Biochemist: Which surface of the target, a BrnT family toxin from Enterobacterales, does this nanobody cover?

The target sequence is: MDICYDPDKDVKNRRKHGYSLADSALLDWDEMVVYEDNRQPFDEIRLIGLTYGLARLGNRIFSVCFTEHEEVYRIISLRLATRKEIQRYAET

The starting nanobody is: QLQLVESGGGLVQAGGSMRLSCAASGSVANYVVGWHRQAPGKQRELVAAIVIAEIYYDDSVKGRFTISRDNTKNTVYLQMNSLKVEDTAVYYCARRERGGLGYWYWGQGTQVTVSS

Predicted complex (target, then binder):
């Protein structure tokens, strides 16, 4: 699995949420609950993943927005899950 | 297979307190564990969960119920205070499996009845 991201979005994510988009490599992708991001009708399908962090991310639930193309995951945003997202993970 | 056995249910007067226990035959550490309830004629609903290091409570129980776990005893607890008639239900303990398609283990449930 390969991860990429836009450096400008990485700067914004660090400022807004305190995480680098590169930190998504420390997510447990095998335990992820995934669904489509229907909030913005754009020319690509965006996915939302909910899972916990490994290593220095600790055992907290994160929300990652990403796209997948040819086995490469392009990370759009990474942050801690909201209360509703934690509920969704706990119910799935 | 993991076995979950709930205990501590029974009859309690409104305004009272009750503590439920869920004894697991395996680890509860670093798993999603939770308590669900099902009132007669209603769907099972999530009451409280420990989601790895995060804790979730349904709005109807927040401030009254406390979920906790003892990893050395493989036991999950639900402390229920200020009980209301509306809390009457069968309470189920659950633990999510890892590395699967979201498979859950469930206990058989314990009845909680709150009288006015």
């Amino acid at each position: 699995m390969d991860i990429c991201y836009d450096p400008d979005k990485d700067v914004k994510n660090r400022r807004k949420h305190g995480y680098s988009l590169a930190d998504s490599a420390l997510l447990d992708w095998d335990e992820m609950v995934v669904y489509e991001d229907n909030r913005q009708p754009f020319d690509e399908i965006r996915l939302i993943g909910l899972t916990y962090g490994l290593a220095r991310l600790g055992n907290r639930i994160f929300s990652v927005c990403f796209t997948e193309h040819e086995e490469v995951y392009r990370i759009i945003s990474l942050r801690l899950a909201t209360r509703k997202e934690i509920q969704r993970y706990a119910e799935t | 297979q993991l076995q979950l056995v709930e205990s501590g249910g029974g009859l309690v007067q409104a305004g009272g307190s009750m503590r439920l226990s869920c004894a697991a035959s395996g680890s509860v550490a670093n798993y999603v564990v939770g308590w669900h309830r099902q009132a007669p004629g209603k769907q099972r609903e999530l009451v409280a969960a420990i989601v790895i290091a995060e804790i979730y409570y349904d709005d109807s129980v927040k401030g009254r119920f406390t979920i906790s776990r003892d990893n050395t005893k493989n036991t999950v607890y639900l402390q229920m205070n200020s009980l209301k008639v509306e809390d009457t239900a069968v309470y189920y303990c659950a633990r999510r499996e890892r590395g699967g398609l979201g498979y859950w283990y469930w206990g058989q449930g314990t009845q909680v009845t709150v009288s006015s």

Structural biologist: It covers a helix near the target's C terminus, from R83 to E91, the neighbouring strand residues Y52, N59, R60 and I61, and the loop residues E31 and T92. The nanobody's CDR2 lies across the strands and helix, V32 of CDR1 rests on target Y89 and A90, and CDR3 reaches the loops. Numbering is sequential along each chain, with no antibody scheme. All the structures and effects we discuss are computed predictions, so real binding may differ.

Biochemist: What does the first substitution, E54->D in CDR2, do?

Structural biologist: It is predicted to be helpful. E54 lies against target R60, whereas D54 also forms a salt bridge with it, touches target I86 and hydrogen bonds to the backbone of target I61. The shorter side chain seems to position the same charge better. This design becomes the parent sequence, the best so far, on which the next step builds.

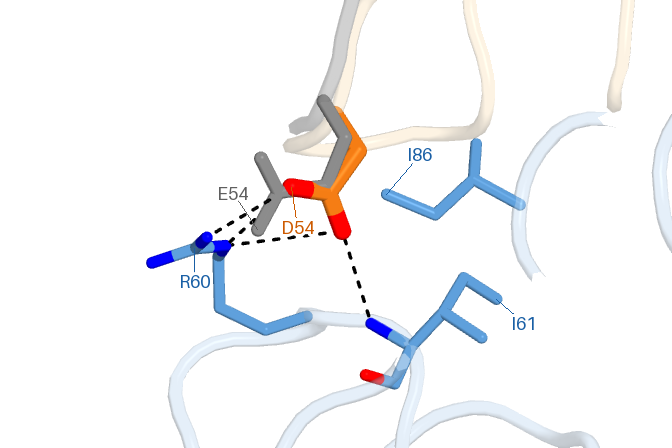
E54->D beside target R60, I61 and I86, with the old side chain in gray, the new one in orange and target residues in blue. These views use one predicted model apiece and draw its polar contacts as dashes; the description keeps to bonds found in a majority of the models.

Biochemist: How about V32->M/R96->M/G99->N, across CDR1 and CDR3?

Structural biologist: Predicted binding is far weaker, and the nanobody can no longer be placed reliably. In the parent, V32 contacts target Y89 and A90, R96 hydrogen bonds to the target backbone at Y89 and T92, and the backbone of G99 bonds to target E31. Methionine cannot replace arginine's hydrogen bond donors, but any of the three substitutions could be responsible.

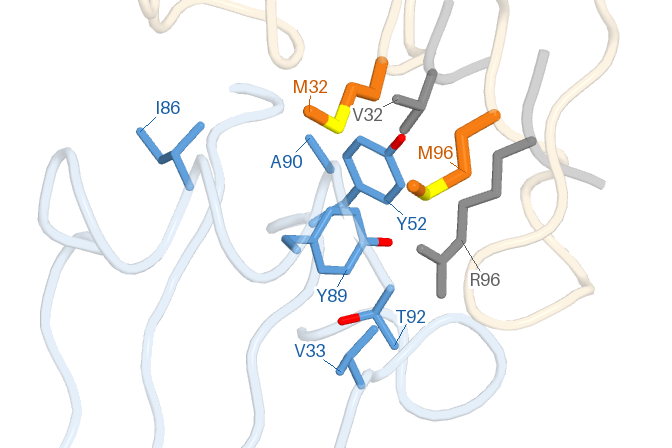
V32->M and R96->M, with target V33, Y52, I86, Y89, A90 and T92.

Biochemist: And R98->P in CDR3?

Structural biologist: The modelled interaction gets weaker. Either residue only grazes target E31, but with proline, binder R96 loses its bond to the backbone of target Y89, and W104 stops packing against target T92. Proline's rigid backbone may reshape the loop enough to disturb those contacts.

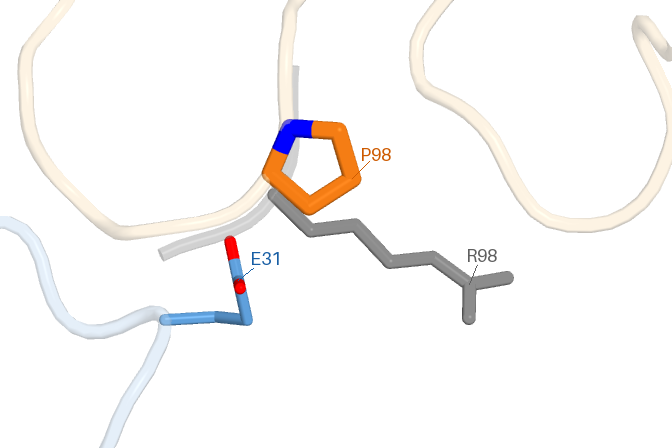
R98->P near target E31.

Biochemist: What happens with Y56->R in CDR2?

Structural biologist: That variant is expected to be a much weaker binder, with no dependable docked arrangement. Y56 lies against target R83 and Q87 and hydrogen bonds to Q87. Arginine removes the aromatic ring and brings a positive charge close to R83, and both changes plausibly hurt.

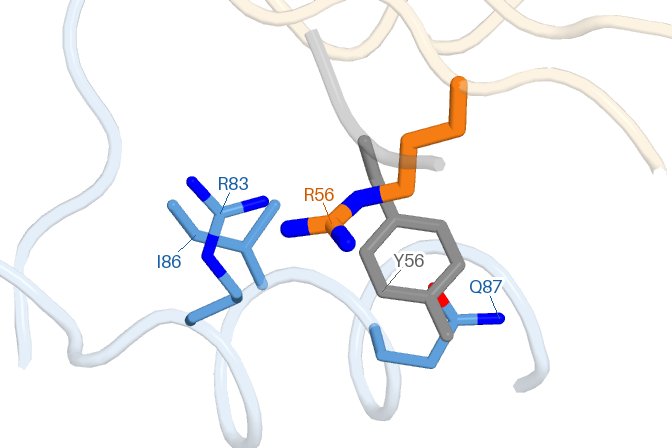
Y56->R beside target R83, I86 and Q87.

Biochemist: Next comes V32->P/D54->E/R96->K.

Structural biologist: The combination is predicted to be very harmful, leaving the binding geometry uncertain. It reverses the gain at target R60, puts proline where valine meets target Y89 and A90, and swaps arginine for lysine, which is less able to bridge the target backbone at Y89 and T92. Their separate costs cannot be told apart here.

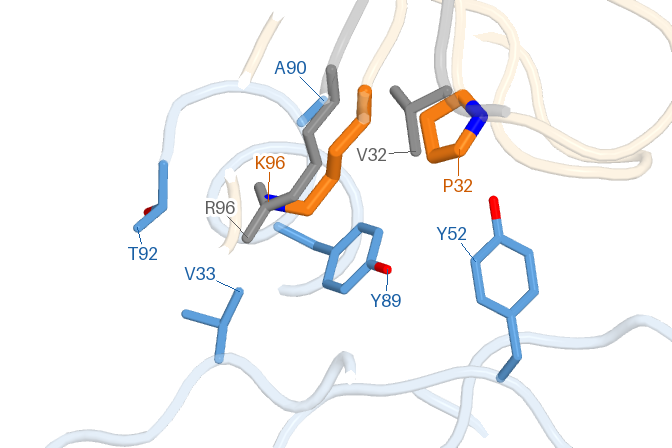
R96->K and V32->P, with target V33, Y52, Y89, A90 and T92.

Biochemist: What about A53->G in CDR2?

Structural biologist: Predicted binding is about the same. The main-chain hydrogen bond with target N59 survives, since it needs no side chain. Alanine's packing against N59 goes, as does that of W104 against target T92, with little apparent cost. The parent sequence keeps A53.

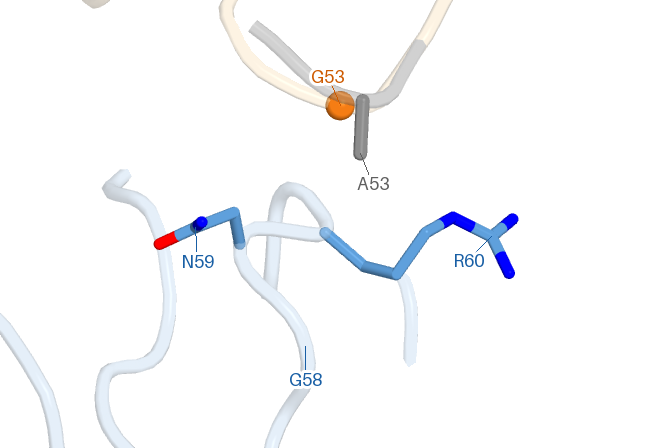
A53->G alongside target G58, N59 and R60.

Biochemist: How does I52->L/G100->K/W104->Y fare?

Structural biologist: It is expected to be a stronger binder, and all three substitutions enter the parent sequence. Binder L52 touches target Y52 and N59, as isoleucine does. G100 only brushes target D30 and E31, and K100 finds no lasting partner. W104 packs against target A90 and T92 and bonds to the T92 backbone, while Y104 hydrogen bonds to the backbone of both. A hydroxyl may suit the exposed carbonyls at a helix end, though this step cannot assign the credit.

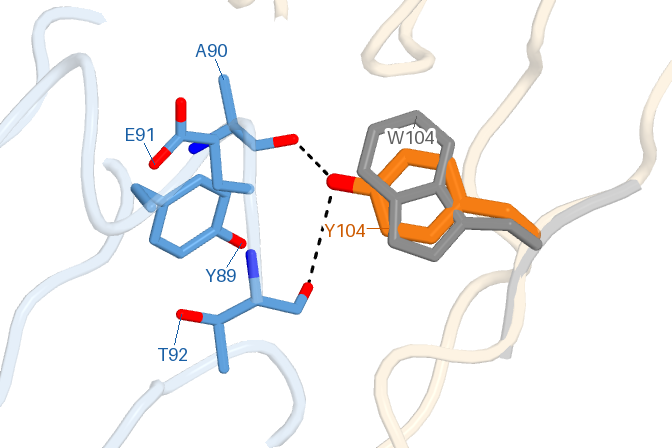
W104->Y beside target Y89, A90, E91 and T92.

Biochemist: What does R98->G do on that background?

Structural biologist: The modelled interaction gets much weaker. Both residues make only glancing contact with target E31, so the contacts don't explain it. Glycine might loosen CDR3, or the loss of positive charge near an acidic target loop might matter.

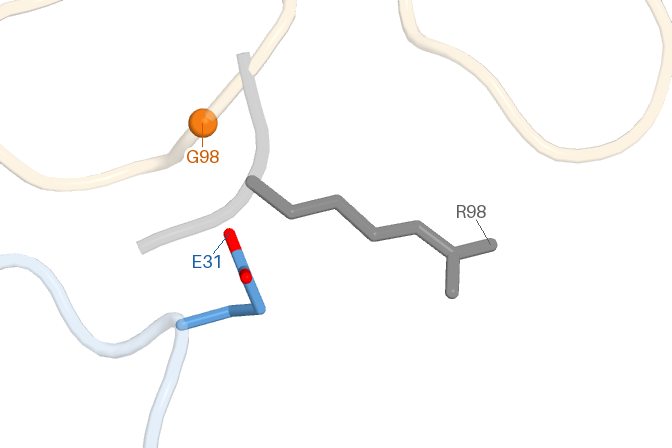
R98->G near target E31.

Biochemist: And L52->I/D54->E/Y104->K?

Structural biologist: Predicted binding is far weaker, and no convincing complex emerges. Two substitutions restore starting residues, facing target Y52 and N59 in one case and R60 in the other. The third removes the tyrosine that bonds to the target backbone at A90 and T92. The starting design docks with I52 and E54, so those two are not in themselves incompatible with this surface.

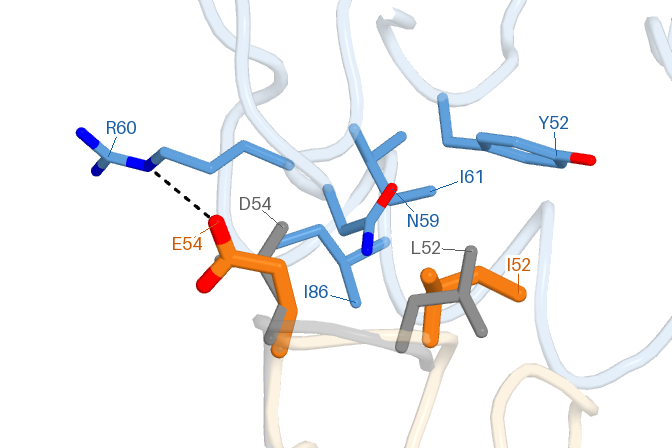
D54->E and L52->I, with target Y52, N59, R60, I61 and I86.

Biochemist: What is the effect of Y56->F?

Structural biologist: It is predicted to be harmless, though no gain, so Y56 stays. Phenylalanine gives up the hydrogen bond to target Q87 but still rests against R83 and Q87. Taken with the arginine result, this suggests that the ring matters more than the hydroxyl.

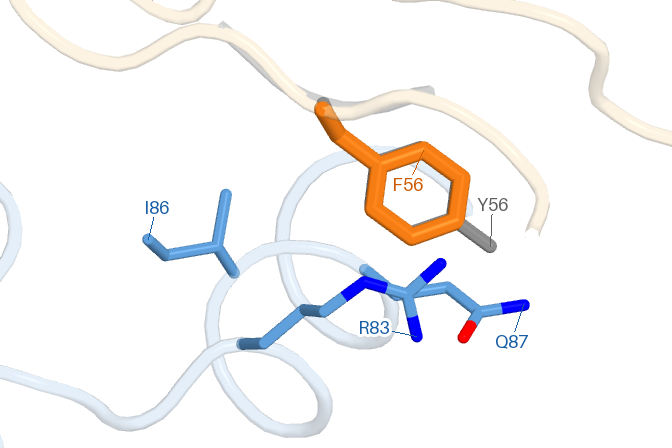
Y56->F beside target R83, I86 and Q87.

Biochemist: Then V51->L/D54->E/Y104->K?

Structural biologist: The modelled interaction hardly changes in strength, and the parent sequence stands. V51 contacts target I61, I86 and Y89, whereas L51 here meets target Y52 and A90. E54 keeps the salt bridge to target R60 but leaves I86, and K104 loses tyrosine's backbone bonds. Binder L46, Y56 and Y103 pick up contacts with target A90, while A53 and Y56 lose packing on target R60 and R83 respectively. As D54->E/Y104->K does so poorly alongside L52->I, leucine at 51, 52 or both may be compensating.

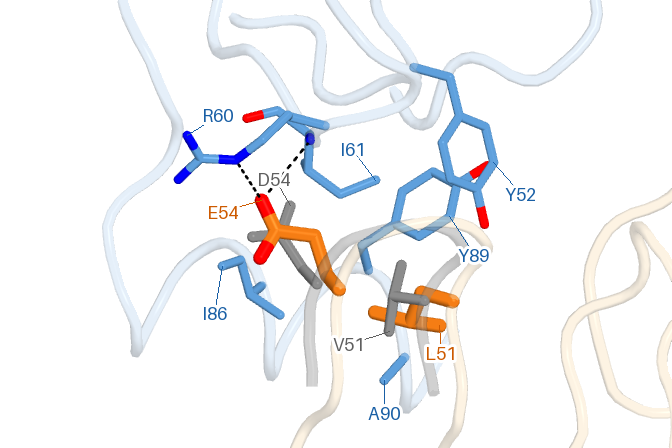
V51->L and D54->E, with target Y52, R60, I61, I86, Y89 and A90.

Biochemist: What about L52->D/D58->E/G99->Y?

Structural biologist: This is expected to be a far weaker binder, and its position on the target is unresolved. Aspartate puts a charge where leucine lies against target Y52 and N59. Tyrosine may disfavor the backbone shape that lets G99 bond to target E31, while D58 has only a marginal contact with target R83 to lose. None of these effects is isolated.

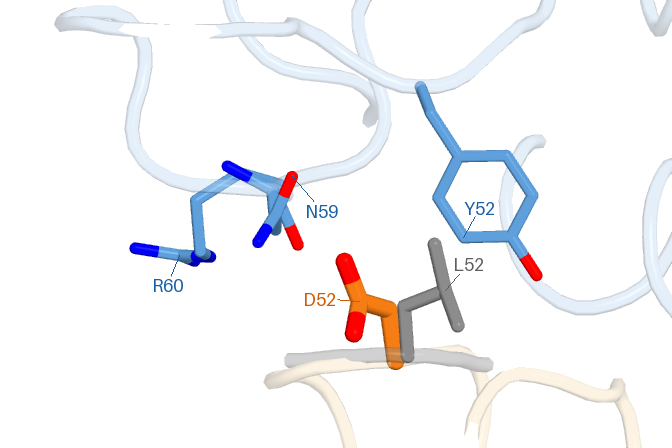
L52->D beside target Y52, N59 and R60.

Biochemist: How does Y104->K behave alone?

Structural biologist: It is predicted to be harmful. Tyrosine's bonds to the target backbone at A90 and T92 disappear, and lysine settles on nothing. Binder G102 and Y103 take over bonds to those residues, but CDR2 loses packing on target I86, R60 and R83. I infer that Y104 helps seat the nanobody as a whole.

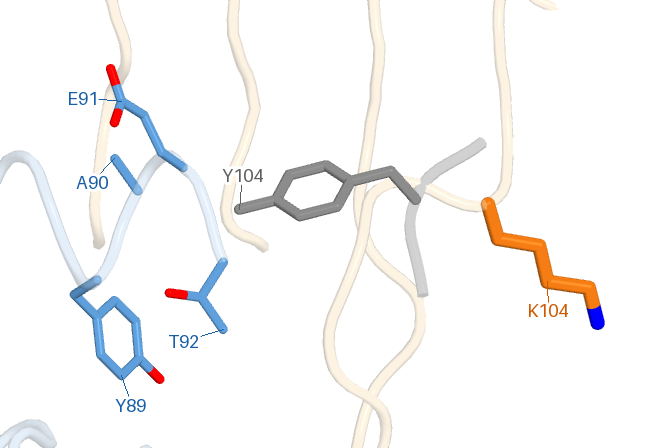
Y104->K beside target Y89, A90, E91 and T92.

Biochemist: And V51->L alone?

Structural biologist: Predicted binding is stronger, so L51 joins the parent sequence. Leucine retains valine's contacts with target I61, I86 and Y89 and adds Y52 and A90. Its extra reach probably fills more of the hydrophobic patch between the target's strands and helix. That gain may also explain why the earlier combination containing it breaks even.

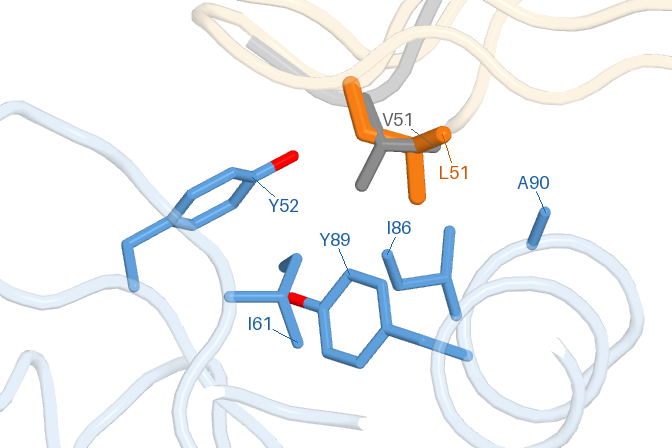
V51->L among target Y52, I61, I86, Y89 and A90.

Biochemist: What follows from D54->N?

Structural biologist: The modelled interaction gets far weaker. Asparagine still touches target R60 and bonds to the I61 backbone, but the salt bridge and the I86 contact are gone, and binder L51 loses target I61. New contacts between Y104 and target T92 don't make up for it. Since asparagine is nearly the same size as aspartate, the negative charge is very likely what counts.

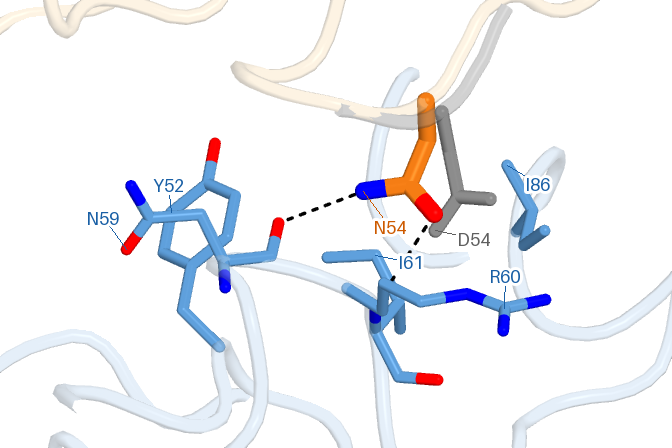
D54->N with target Y52, N59, R60, I61 and I86.

Biochemist: How about R98->N?

Structural biologist: Predicted binding is essentially unchanged, and R98 is retained. Arginine's packing against target E31 dwindles to a light touch, while binder V32, R96 and Y104 gain contacts with target A90, Y89 and T92 respectively. A positive charge therefore seems dispensable here, which makes altered backbone behaviour the likelier problem with glycine and proline.

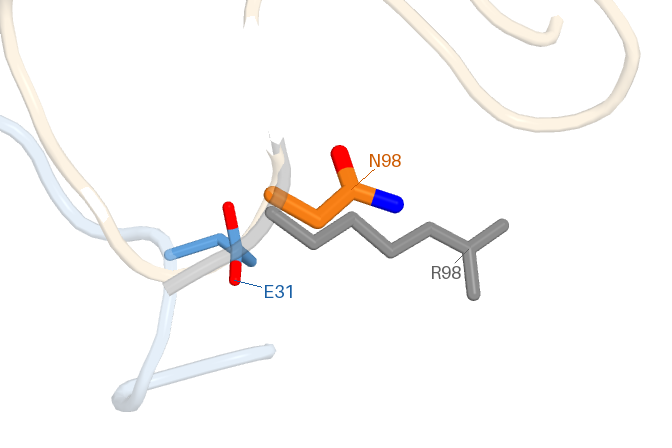
R98->N near target E31.

Biochemist: What does Y56->F do now that L51 is present?

Structural biologist: Again it is predicted to be harmless, with no advantage over the parent. The ring stays against target R83 and Q87, the hydrogen bond to Q87 is lost, and Y104 gains one to the backbone of target T92. The hydroxyl looks optional in both backgrounds, though Y56 remains in the parent sequence.

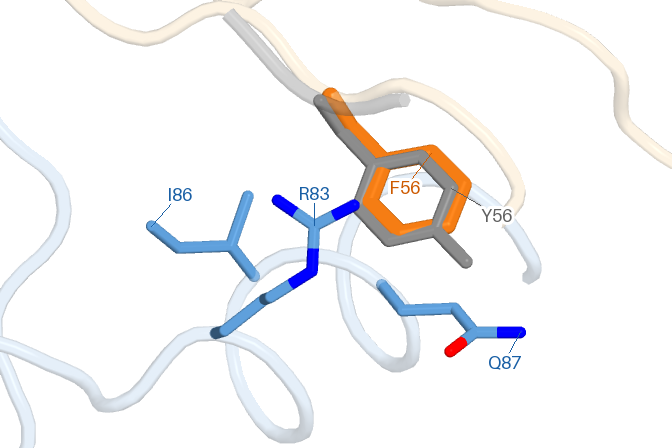
Y56->F with target R83, I86 and Q87.

Biochemist: And Y56->F/D58->A/Y104->D?

Structural biologist: That design is expected to be a weaker binder. F56 touches target Q87 but no longer R83, A58 skims R83 just as aspartate does, and D104 loses tyrosine's bond to the target A90 backbone. Binder L51 comes away from target I61, I86 and Y89, despite new contacts elsewhere with A90 and a salt bridge from R98 to target E31. Because Y56->F alone is neutral, suspicion falls on the other two or the combination.

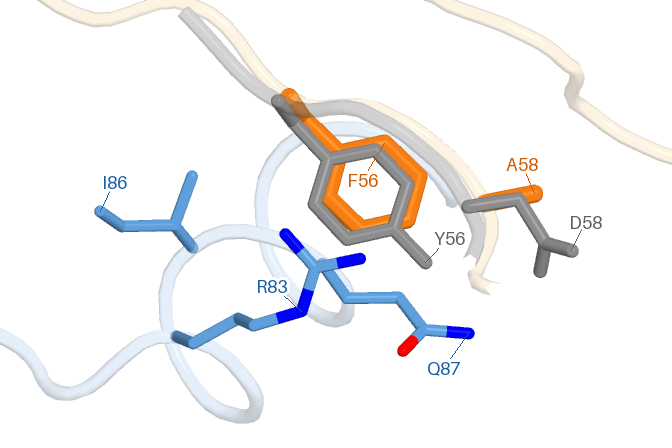
Y56->F and D58->A beside target R83, I86 and Q87.

Biochemist: What happens with L52->P?

Structural biologist: The modelled interaction gets stronger, and P52 is carried forward. Proline contacts target Y52 and N59, as leucine does, but neighbouring A53 switches its backbone hydrogen bond from target N59 to R60. Binder V32 gains packing on target A90 and Y104 on T92, while L51 gives up target Y89 and A90. Proline may hold the CDR2 turn in a shape that suits the target strand.

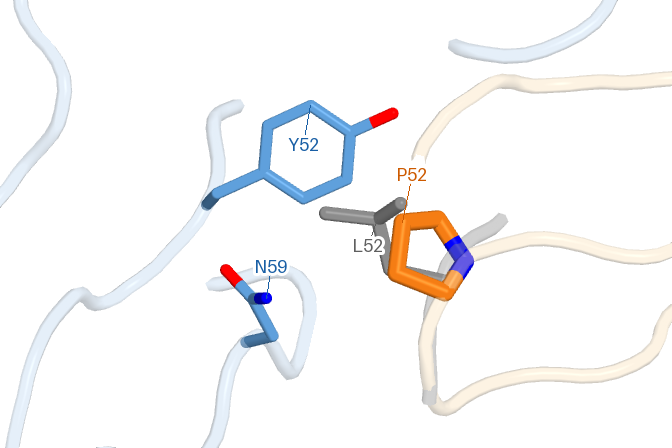
L52->P beside target Y52 and N59.

Biochemist: Which design comes out best overall?

Structural biologist: The one carrying V51->L/I52->P/E54->D/G100->K/W104->Y relative to the start. It is expected to be a far stronger binder than the starting nanobody, and its interface is modelled with confidence.

Its sequence is: QLQLVESGGGLVQAGGSMRLSCAASGSVANYVVGWHRQAPGKQRELVAAILPADIYYDDSVKGRFTISRDNTKNTVYLQMNSLKVEDTAVYYCARRERGKLGYYYWGQGTQVTVSS

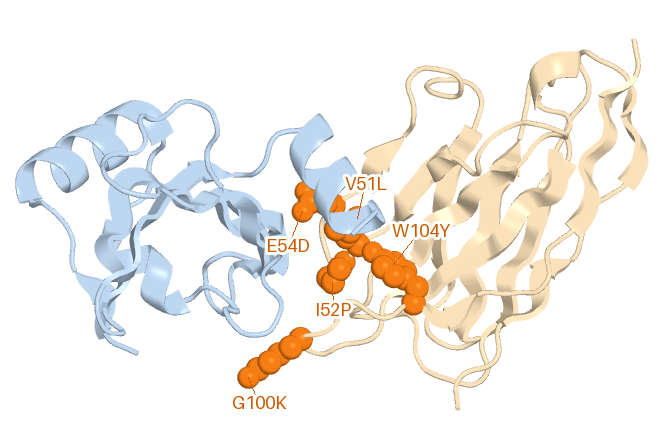
The whole final complex, with the target in pale blue, the binder in pale orange and side chains that differ from the start as orange spheres.

Biochemist: So what does this target want from a binder?

Structural biologist: The predictions favor an interface centred on CDR2. Binder position 54 does best with a short acidic side chain paired with target R60, and position 51 with leucine against the hydrophobic target residues I61 and I86. Position 52 suits a nonpolar residue against target Y52 and N59, with proline preferred over leucine. Position 56 calls for an aromatic ring over target R83 and Q87, either tyrosine or phenylalanine.

At the end of the target helix, the predictions favor tyrosine at binder position 104, hydrogen bonding to exposed backbone. Binder V32, R96 and G99 look worth keeping, although they change only in combinations, and K100 has no demonstrated role of its own. Position 98 accepts asparagine or arginine, which in the final design forms a salt bridge with target D28.

The changes predicted to weaken binding, and so worth avoiding, are neutralizing position 54 with asparagine, placing arginine at 56, putting glycine or proline at 98, and introducing lysine, or probably aspartate, at 104.